# Fitting an antibody Fv to an acidic site on a Chloroflexota ABM domain-containing protein

This site on an ABM domain-containing protein from Chloroflexota posed a mixed chemical problem. Its helices and loops presented carboxylates and backbone polar groups alongside an exposed proline and leucine, so a binder had to cover the nonpolar spots while giving partners to the polar groups it shielded from water. Every structure and binding effect here was computed rather than measured.

Target sequence: MFYAINGIKLKPGVREEFVRLLEANARGASNEPGCISFNVIQDNSNPDVLWFIEAYEQEKDFEDHQQTLHFKEWHPHFNRMIEEFIPNADVMGYPIYPPASGWSENT

Starting Fv: VH: EVQLVESGGGLIQPGGSLRLSCAASGLTLRSSVMSWVRQAPGKGLEWVSVLFRNGNTHYAGSVKGRFTISRDNSKNTLYLQMNSLRAEDTAVYYCARLASFWSFLVWGQGTTVTVSS VL: DIQMTQSPSSLSASVGDRVTITCRASQSIYKYLNWYQQKPGKAPKLLIYAASKLESGVPSRFSGSGSGTDFTLTISSLQPEDFATYYCQQGYDTEGLTFGPGTKVDIK

The predicted pose of the binder on its target:
């Protein structure tokens, strides 16, 4: 399992539009066979700061996500609406705890 | 090593039922998008059904209402319940795991179903 | 359902030849087109995904191109082990993942 975590700050006044456009990409990502989860969290202290927490089966599945139609339709809107990436908060890696079996569970 | 092994094929009369199994090793079916694909003798590949990670299922029109895809996460095994079998269901049945761009990356070796009177 | 067609249905070529196989979808599938090789008595093997991305372990003589409705699989220099049937498959309609009818490649 491979995680990609990053934070962004939105330009003033665009948050509702950004979240609406994000929904299509998030739905597309969630349906990808290689995407385990796709989560976006609003920062509790600044509503214009959003955190993306994405999990994939392998690193190549994250790279492939960026080549999908739903990502390519989304990405230009992402670029025009963000003010900046949160500095030093772009993380990629692998889970240590809980063990991999505890990160994805279907019954 | 990732492996899919089909079983449960055989000779059956029209109108009969069979359940195919696909035992997985080296991958967890609970977190996988899985599919059945069949190939009639001397013919091409025909998609049969898909089971999404969240449990949603879809079927080819030719089998809808007669076939049911399911899984048992505790046994790491995929199933295809085939009812009201017809001669045109005669094929090799493969189970497969889907990957990026909904490609069929991992395939079993297949199990043969023959529907004949 | 999205209908997939392939051309030619069969061909014969010599070792070293450049072989081109085409696939057409009945509607735009963007780049959601995958290619498979199948040898007699064996399960299919993924060669190309997303129209042009080479799967790991597949020789570089295989390449794919196209988008929308028209796609091409190319073998730049046919080898004896490339004698097989080749299938395209669309992954755009995830509720109906249809295959093309196949192209049989014989070595003369």
């Amino acid at each position: 399992m491979f995680y990609a975590i990053n934070g962004i700050k939105l330009k003033p006044g665009v948050r509702e539009e950004f979240v609406r456009l994000l929904e299509a990409n998030a739905r597309g990502a969630s349906n990808e066979p290689g995407c385990i989860s796709f989560n976006v969290i609003q920062d509790n202290s600044n509503p214009d700061v959003l955190w993306f927490i994405e999990a994939y089966e392998q690193e190549k599945d994250f790279e492939d996500h960026q080549q999908t139609l739903h990502f390519k339709e989304w990405h230009p809107h992402f670029n025009r609406m963000i003010e900046e990436f949160i500095p030093n908060a772009d993380v990629m890696g692998y889970p240590i705890y809980p063990p991999a079996s505890g990160w994805s569970e279907n019954t | 090593e990732v492996q899919l092994v089909e079983s449960g094929g055989g000779l059956i009369q029209p109108g009969g039922s069979l359940r195919l199994s696909c035992a997985a090793s080296g991958l967890t079916l609970r977190s996988s998008v899985m599919s059945w694909v069949r190939q009639a003798p001397g013919k091409g590949l025909e998609w049969v059904s898909v089971l999404f990670r969240n449990g949603n299922t879809h079927y080819a029109g030719s089998v809808k209402g007669r076939f049911t895809i399911s899984r048992d996460n505790s046994k790491n095994t995929l199933y295809l319940q085939m009812n009201s079998l017809r001669a045109e269901d005669t094929a090799v049945y493969y189970c497969a795991r889907l990957a990026s761009f909904w490609s069929f990356l991992v395939w079993g070796q297949g199990t043969t179903v023959t529907v004949s009177s | 359902d999205i209908q997939m067609t392939q051309s030619p249905s069969s061909l014969s070529a010599s070792v070293g030849d450049r072989v081109t196989i085409t696939c057409r979808a009945s509607q735009s599938i963007y780049k959601y087109l995958n290619w498979y090789q199948q040898k007699p008595g064996k399960a299919p093997k993924l060669l190309i995904y997303a129209a042009s991305k080479l799967e790991s372990g597949v020789p570089s003589r295989f390449s794919g191109s196209g988008s929308g409705t028209d796609f091409t699989l190319t073998i730049s220099s046919l080898q004896p082990e490339d004698f097989a049937t080749y299938y395209c498959q669309q992954g755009y309609d995830t509720e109906g993942l249809t295959f093309g009818p196949g192209t049989k490649v014989d070595i003369k």

Numbering is sequential along each chain and follows no antibody scheme. Initially, heavy-chain V33, L98 and W102 gathered around target P33, while heavy-chain R97 and S100 and light-chain Y49 engaged the target's acids. Light-chain Y30 and Y32 met target L69.

## Heavy-chain R53L+F101T

With R53L+F101T installed, the Fv was predicted to be a far inferior binder to the starting design, the first incumbent. In CDR-H2, R53 had hydrogen-bonded to the backbone of target P33 and C35, which a leucine side chain cannot do. In CDR-H3, F101 had covered target D64, Q67 and T68. The variant could not be placed reliably, and neither substitution could be blamed alone.

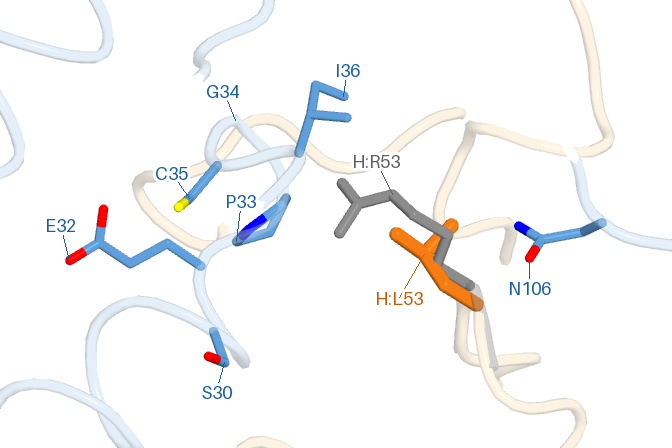
Heavy-chain R53L overlaid on the earlier complex near target P33 and C35, with the old side chain gray, the new one orange and target residues blue. Here and below, any dashes link polar atoms that lie close in one sampled model; the text goes by what most predictions agree on, which may be fewer bonds.

## Heavy-chain L98I

Edited by L98I, the Fv was expected to bind about as strongly as the incumbent, which stayed. Both isomers rested against target P33 from CDR-H3, suggesting some tolerance of aliphatic shape, although heavy-chain W102 lost its contact with target N31.

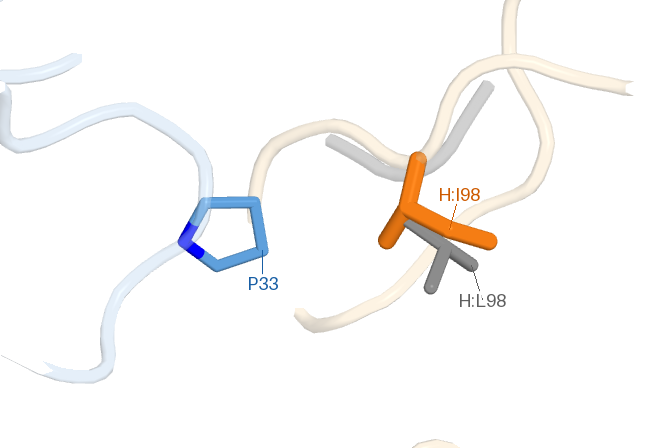
Heavy-chain L98I beside target P33.

## Heavy-chain R30K+F52K

R30K+F52K was computed to be favorable for binding, and this design became the incumbent. In CDR-H1, R30 had lain against target E105 and N106, whereas K30 only grazed N106. In CDR-H2, F52 had lacked a steady partner, and K52 brushed target N31. Light-chain Y32 also gained packing against target L69. These small changes did not clearly explain the gain or show which lysine mattered.

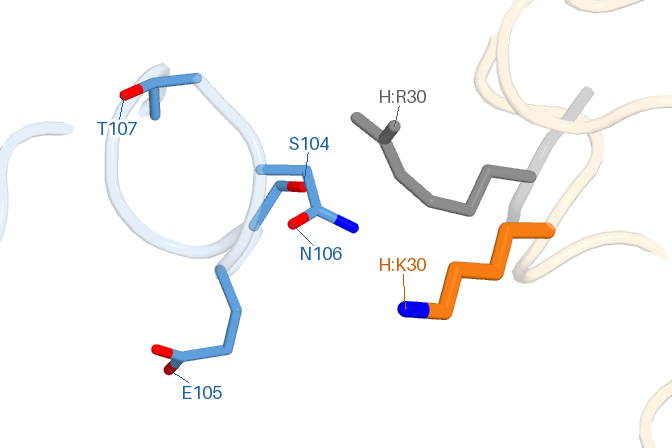
Heavy-chain R30K near target E105 and N106.

## Heavy-chain R97N

According to the prediction, the R97N variant bound far worse than the incumbent. R97 in CDR-H3 had formed a salt bridge with target E57, while the shorter, neutral asparagine made no lasting contact. Losing that charge pair was the likely cause, though light-chain Y32 also lost its packing against target L69.

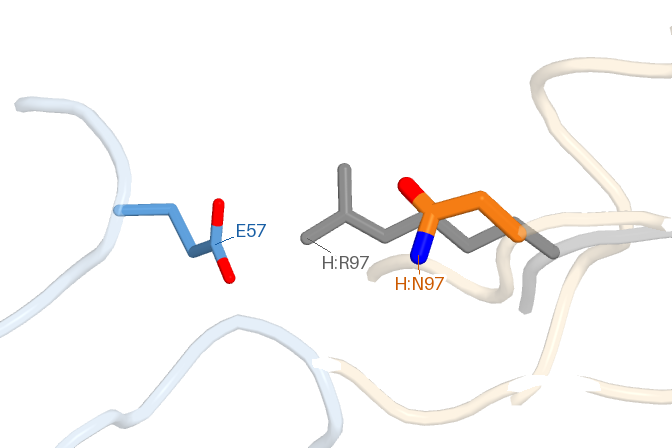
Heavy-chain R97N with target E57.

## Light-chain Y49R

Set against the incumbent, the Y49R variant was modelled as a much weaker binder. This framework tyrosine had both lain against target D64 and hydrogen-bonded to it. Arginine gave no dependable complex despite its complementary charge, so the fit of the ring and hydroxyl may have mattered more.

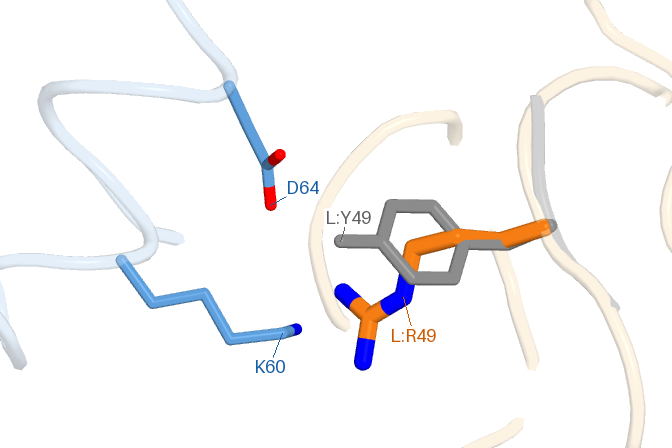
Light-chain Y49R overlaid on the earlier complex near target K60 and D64.

## Heavy-chain L98F+F101A

There was reason to expect that L98F+F101A made binding much weaker. In the incumbent, L98 had contacted target P33, and F101 target Q67 and T68. The variant's binding geometry was uncertain. Crowding at the proline, loss of the F101 ring, or both could have been responsible.

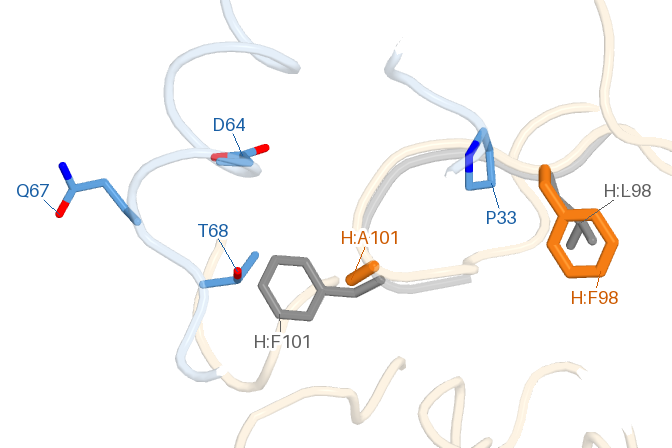
Heavy-chain L98F+F101A with target P33, D64, Q67 and T68.

## Light-chain Y32F

Carrying Y32F, the Fv was predicted to be a greatly inferior binder. Y32 in CDR-L1 had nestled against target L69 and hydrogen-bonded to its backbone. The variant had no trustworthy placement, but because phenylalanine lacks only the hydroxyl, that hydrogen bond was probably important.

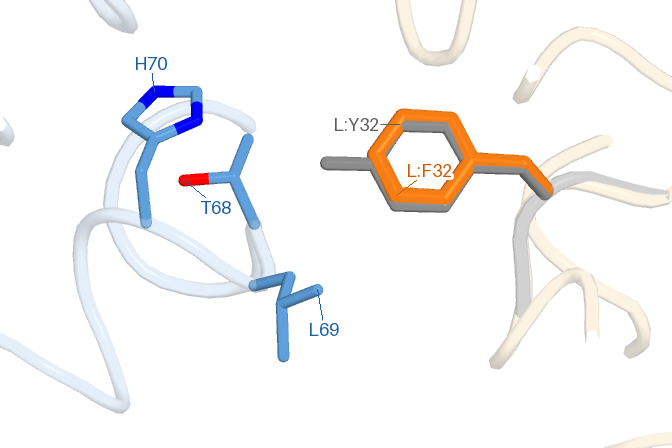
Light-chain Y32F overlaid on the earlier complex near target T68, L69 and H70.

## Heavy-chain R53Y

Once edited by R53Y, the Fv was expected to bind far less strongly. The incumbent's arginine had hydrogen-bonded to the backbone of target E32, P33 and C35, and the tyrosine variant yielded no reliable complex. A guanidinium group can donate to several carbonyls at once, which presumably suited this loop better than a single hydroxyl.

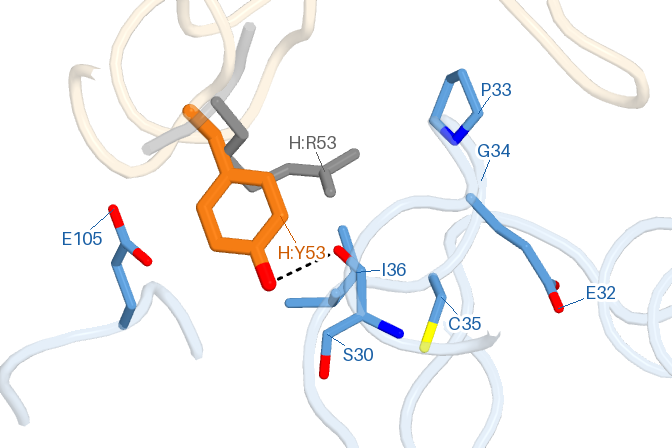
Heavy-chain R53Y beside target E32, P33 and C35.

## Heavy-chain L98Y + light-chain Y30V

L98Y+Y30V was computed to be strongly unfavorable for binding. Heavy-chain Y98 still met target P33, as leucine had, but light-chain V30 only skimmed target L69, which the tyrosine had covered. Reduced cover of L69 was a plausible cause, although a cost from the bulkier Y98 could not be excluded.

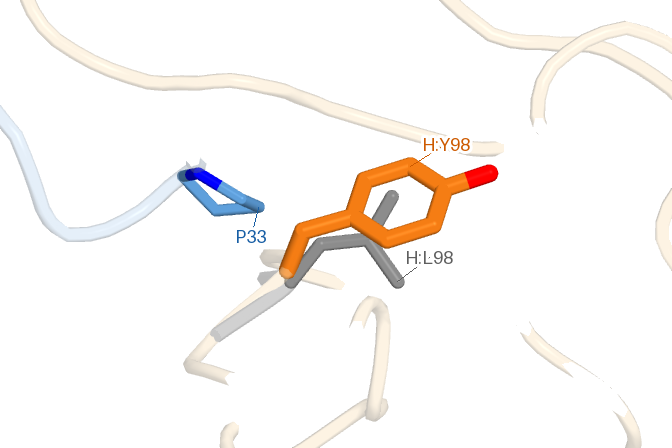
Heavy-chain L98Y beside target P33.

## Light-chain Y30E

The prediction had the Y30E variant binding far worse than the incumbent. Glutamate kept this CDR-L1 position in contact with target L69, but neighboring light-chain Y32 lost both its hydrogen bond and its packing there. A carboxylate probably made a poor partner for leucine and unsettled the adjacent tyrosine.

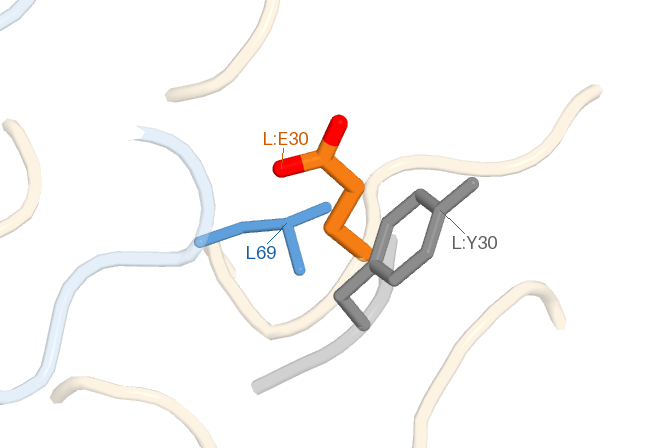
Light-chain Y30E beside target L69.

## Heavy-chain L98G + light-chain Y92Q

Compared with the incumbent, the L98G+Y92Q variant was a much weaker binder in the model. Heavy-chain G98 kept little of leucine's contact with target P33, and light-chain Q92 lost the tyrosine's faint touch on target L69. Heavy-chain W102 gained a hydrogen bond to the backbone of target N31. Uncovering P33 or loosening CDR-H3 may have outweighed that gain, but neither substitution was tested alone.

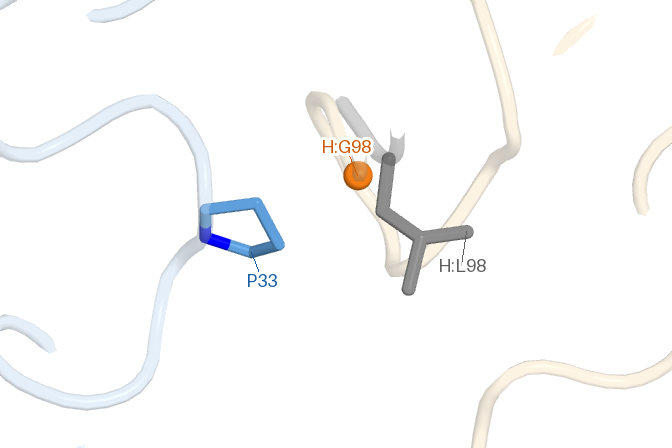
Heavy-chain L98G beside target P33.

## Light-chain T94D

There was reason to expect that T94D made binding stronger, and it joined heavy-chain R30K+F52K in the incumbent. In CDR-L3, threonine had scarcely reached target N31, whereas aspartate hydrogen-bonded to it. A carboxylate readily accepts a bond from an amide, which likely explained why an acid suited this corner of an acidic site.

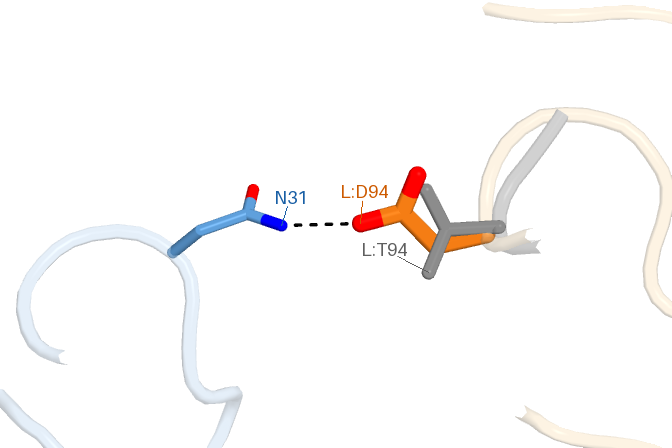
Light-chain T94D with target N31.

## Heavy-chain S31L

With S31L installed, the Fv was predicted to be a roughly equivalent binder, and the incumbent stayed. Serine in CDR-H1 had lightly touched target I36, E57 and S104, while leucine settled against I36. This added nonpolar contact apparently brought no net benefit.

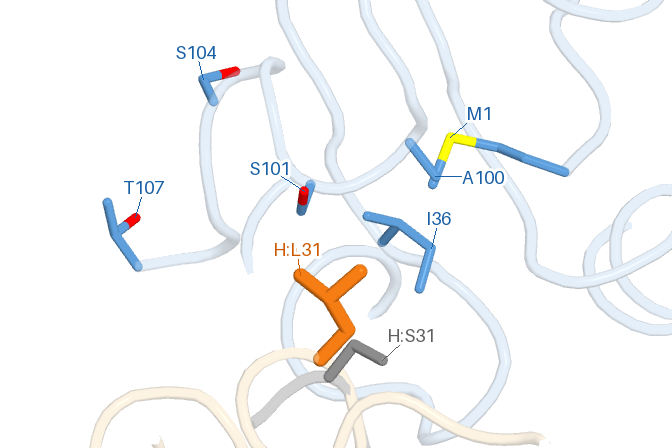
Heavy-chain S31L near target I36 and S104.

## Light-chain Y92G

Edited by Y92G, the Fv was expected to bind about as strongly as before, and the substitution was not kept. Glycine gave up the CDR-L3 tyrosine's marginal contact with target L69. That tolerance hinted that heavy-chain L98G had been the costlier half of the earlier pair, although the replacement and the background differed.

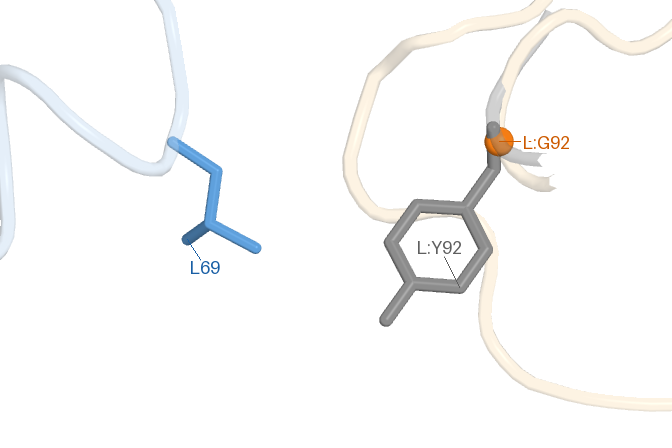
Light-chain Y92G near target L69.

## Heavy-chain L98P

L98P was computed to be favorable for binding and was carried into the incumbent. Proline preserved leucine's contact with target P33, and light-chain Y49 gained a hydrogen bond to target K60. Since isoleucine had also kept the P33 contact without improving the prediction, proline's advantage may have come from constraining the CDR-H3 backbone.

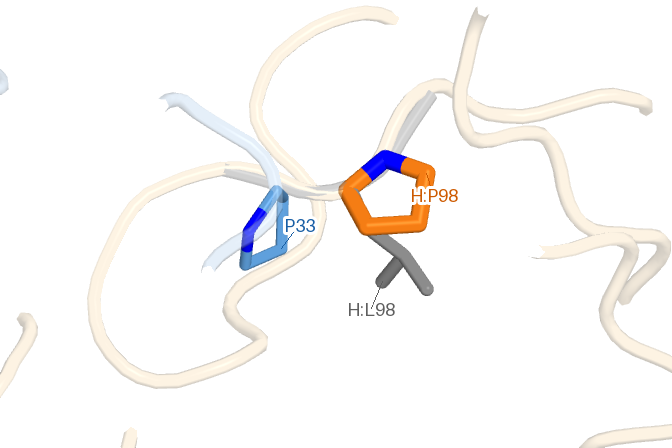
Heavy-chain L98P beside target P33.

## Heavy-chain S100I

According to the prediction, the S100I variant bound far worse than the incumbent. Serine in CDR-H3 had hydrogen-bonded to target D61 and D64. Isoleucine pressed against target E32, D64 and T68 but made neither bond, probably shielding carboxylates from water without offering them a donor.

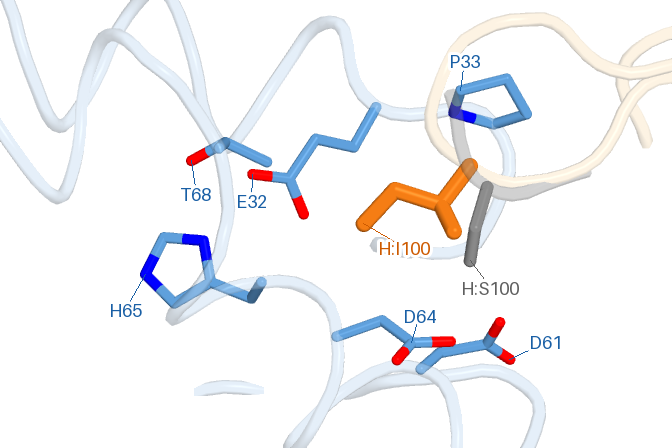
Heavy-chain S100I among target E32, D61, D64 and T68.

## Heavy-chain V33Y

Set against the incumbent, the V33Y variant was modelled as a much weaker binder. Tyrosine kept the CDR-H1 valine's contact with target P33 and added a hydrogen bond to the backbone of target S30. However, heavy-chain K30 and W102 lost contact with target E105 and N31, respectively, and heavy-chain R53 lost a salt bridge to target E57. The larger ring seemingly displaced its neighbors.

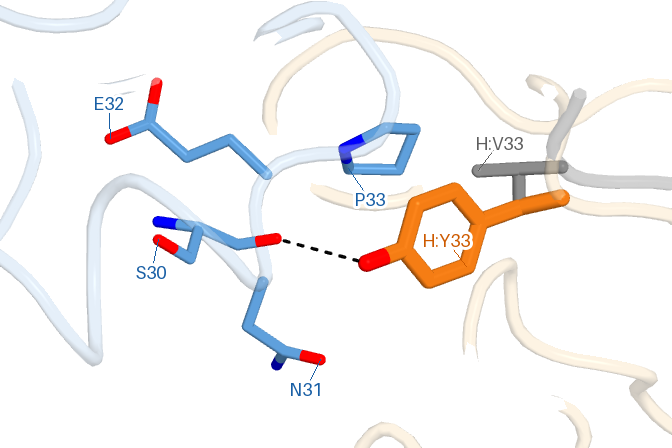
Heavy-chain V33Y near target S30, N31 and P33.

## What this target wants from a binder

The best design combined heavy-chain R30K+F52K+L98P with light-chain T94D. It was predicted to bind far better than the start, through a confidently modelled interface.

Final Fv: VH: EVQLVESGGGLIQPGGSLRLSCAASGLTLKSSVMSWVRQAPGKGLEWVSVLKRNGNTHYAGSVKGRFTISRDNSKNTLYLQMNSLRAEDTAVYYCARPASFWSFLVWGQGTTVTVSS VL: DIQMTQSPSSLSASVGDRVTITCRASQSIYKYLNWYQQKPGKAPKLLIYAASKLESGVPSRFSGSGSGTDFTLTISSLQPEDFATYYCQQGYDDEGLTFGPGTKVDIK

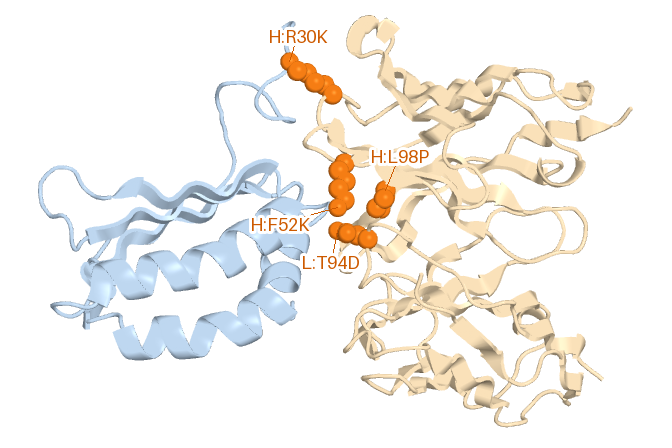
The whole final complex, with the target pale blue, the binder pale orange and side chains that differ from the start as orange spheres.

At the target's acids, the predictions favored well-placed donors: heavy-chain R97 for target E57, heavy-chain S100 for target D61 and D64, and light-chain Y49 for target D64. Around target P33, they favored heavy-chain R53 for the loop backbone and compact nonpolar side chains at heavy-chain V33 and P98. Target N31 ended with polar partners in light-chain D94 and heavy-chain K52, though only the aspartate was tested alone.

Target L69 was best served by light-chain Y30 and Y32, with the Y32 hydroxyl intact. Heavy-chain F101 also looked worth keeping, although it was replaced only in paired substitutions. Heavy-chain S31 and light-chain Y92 each tolerated a very different residue.

The predictions argued against removing the donors that served target acids and backbone, placing an acid against target L69, or putting a large ring at heavy-chain position 33, even one that gained a hydrogen bond of its own.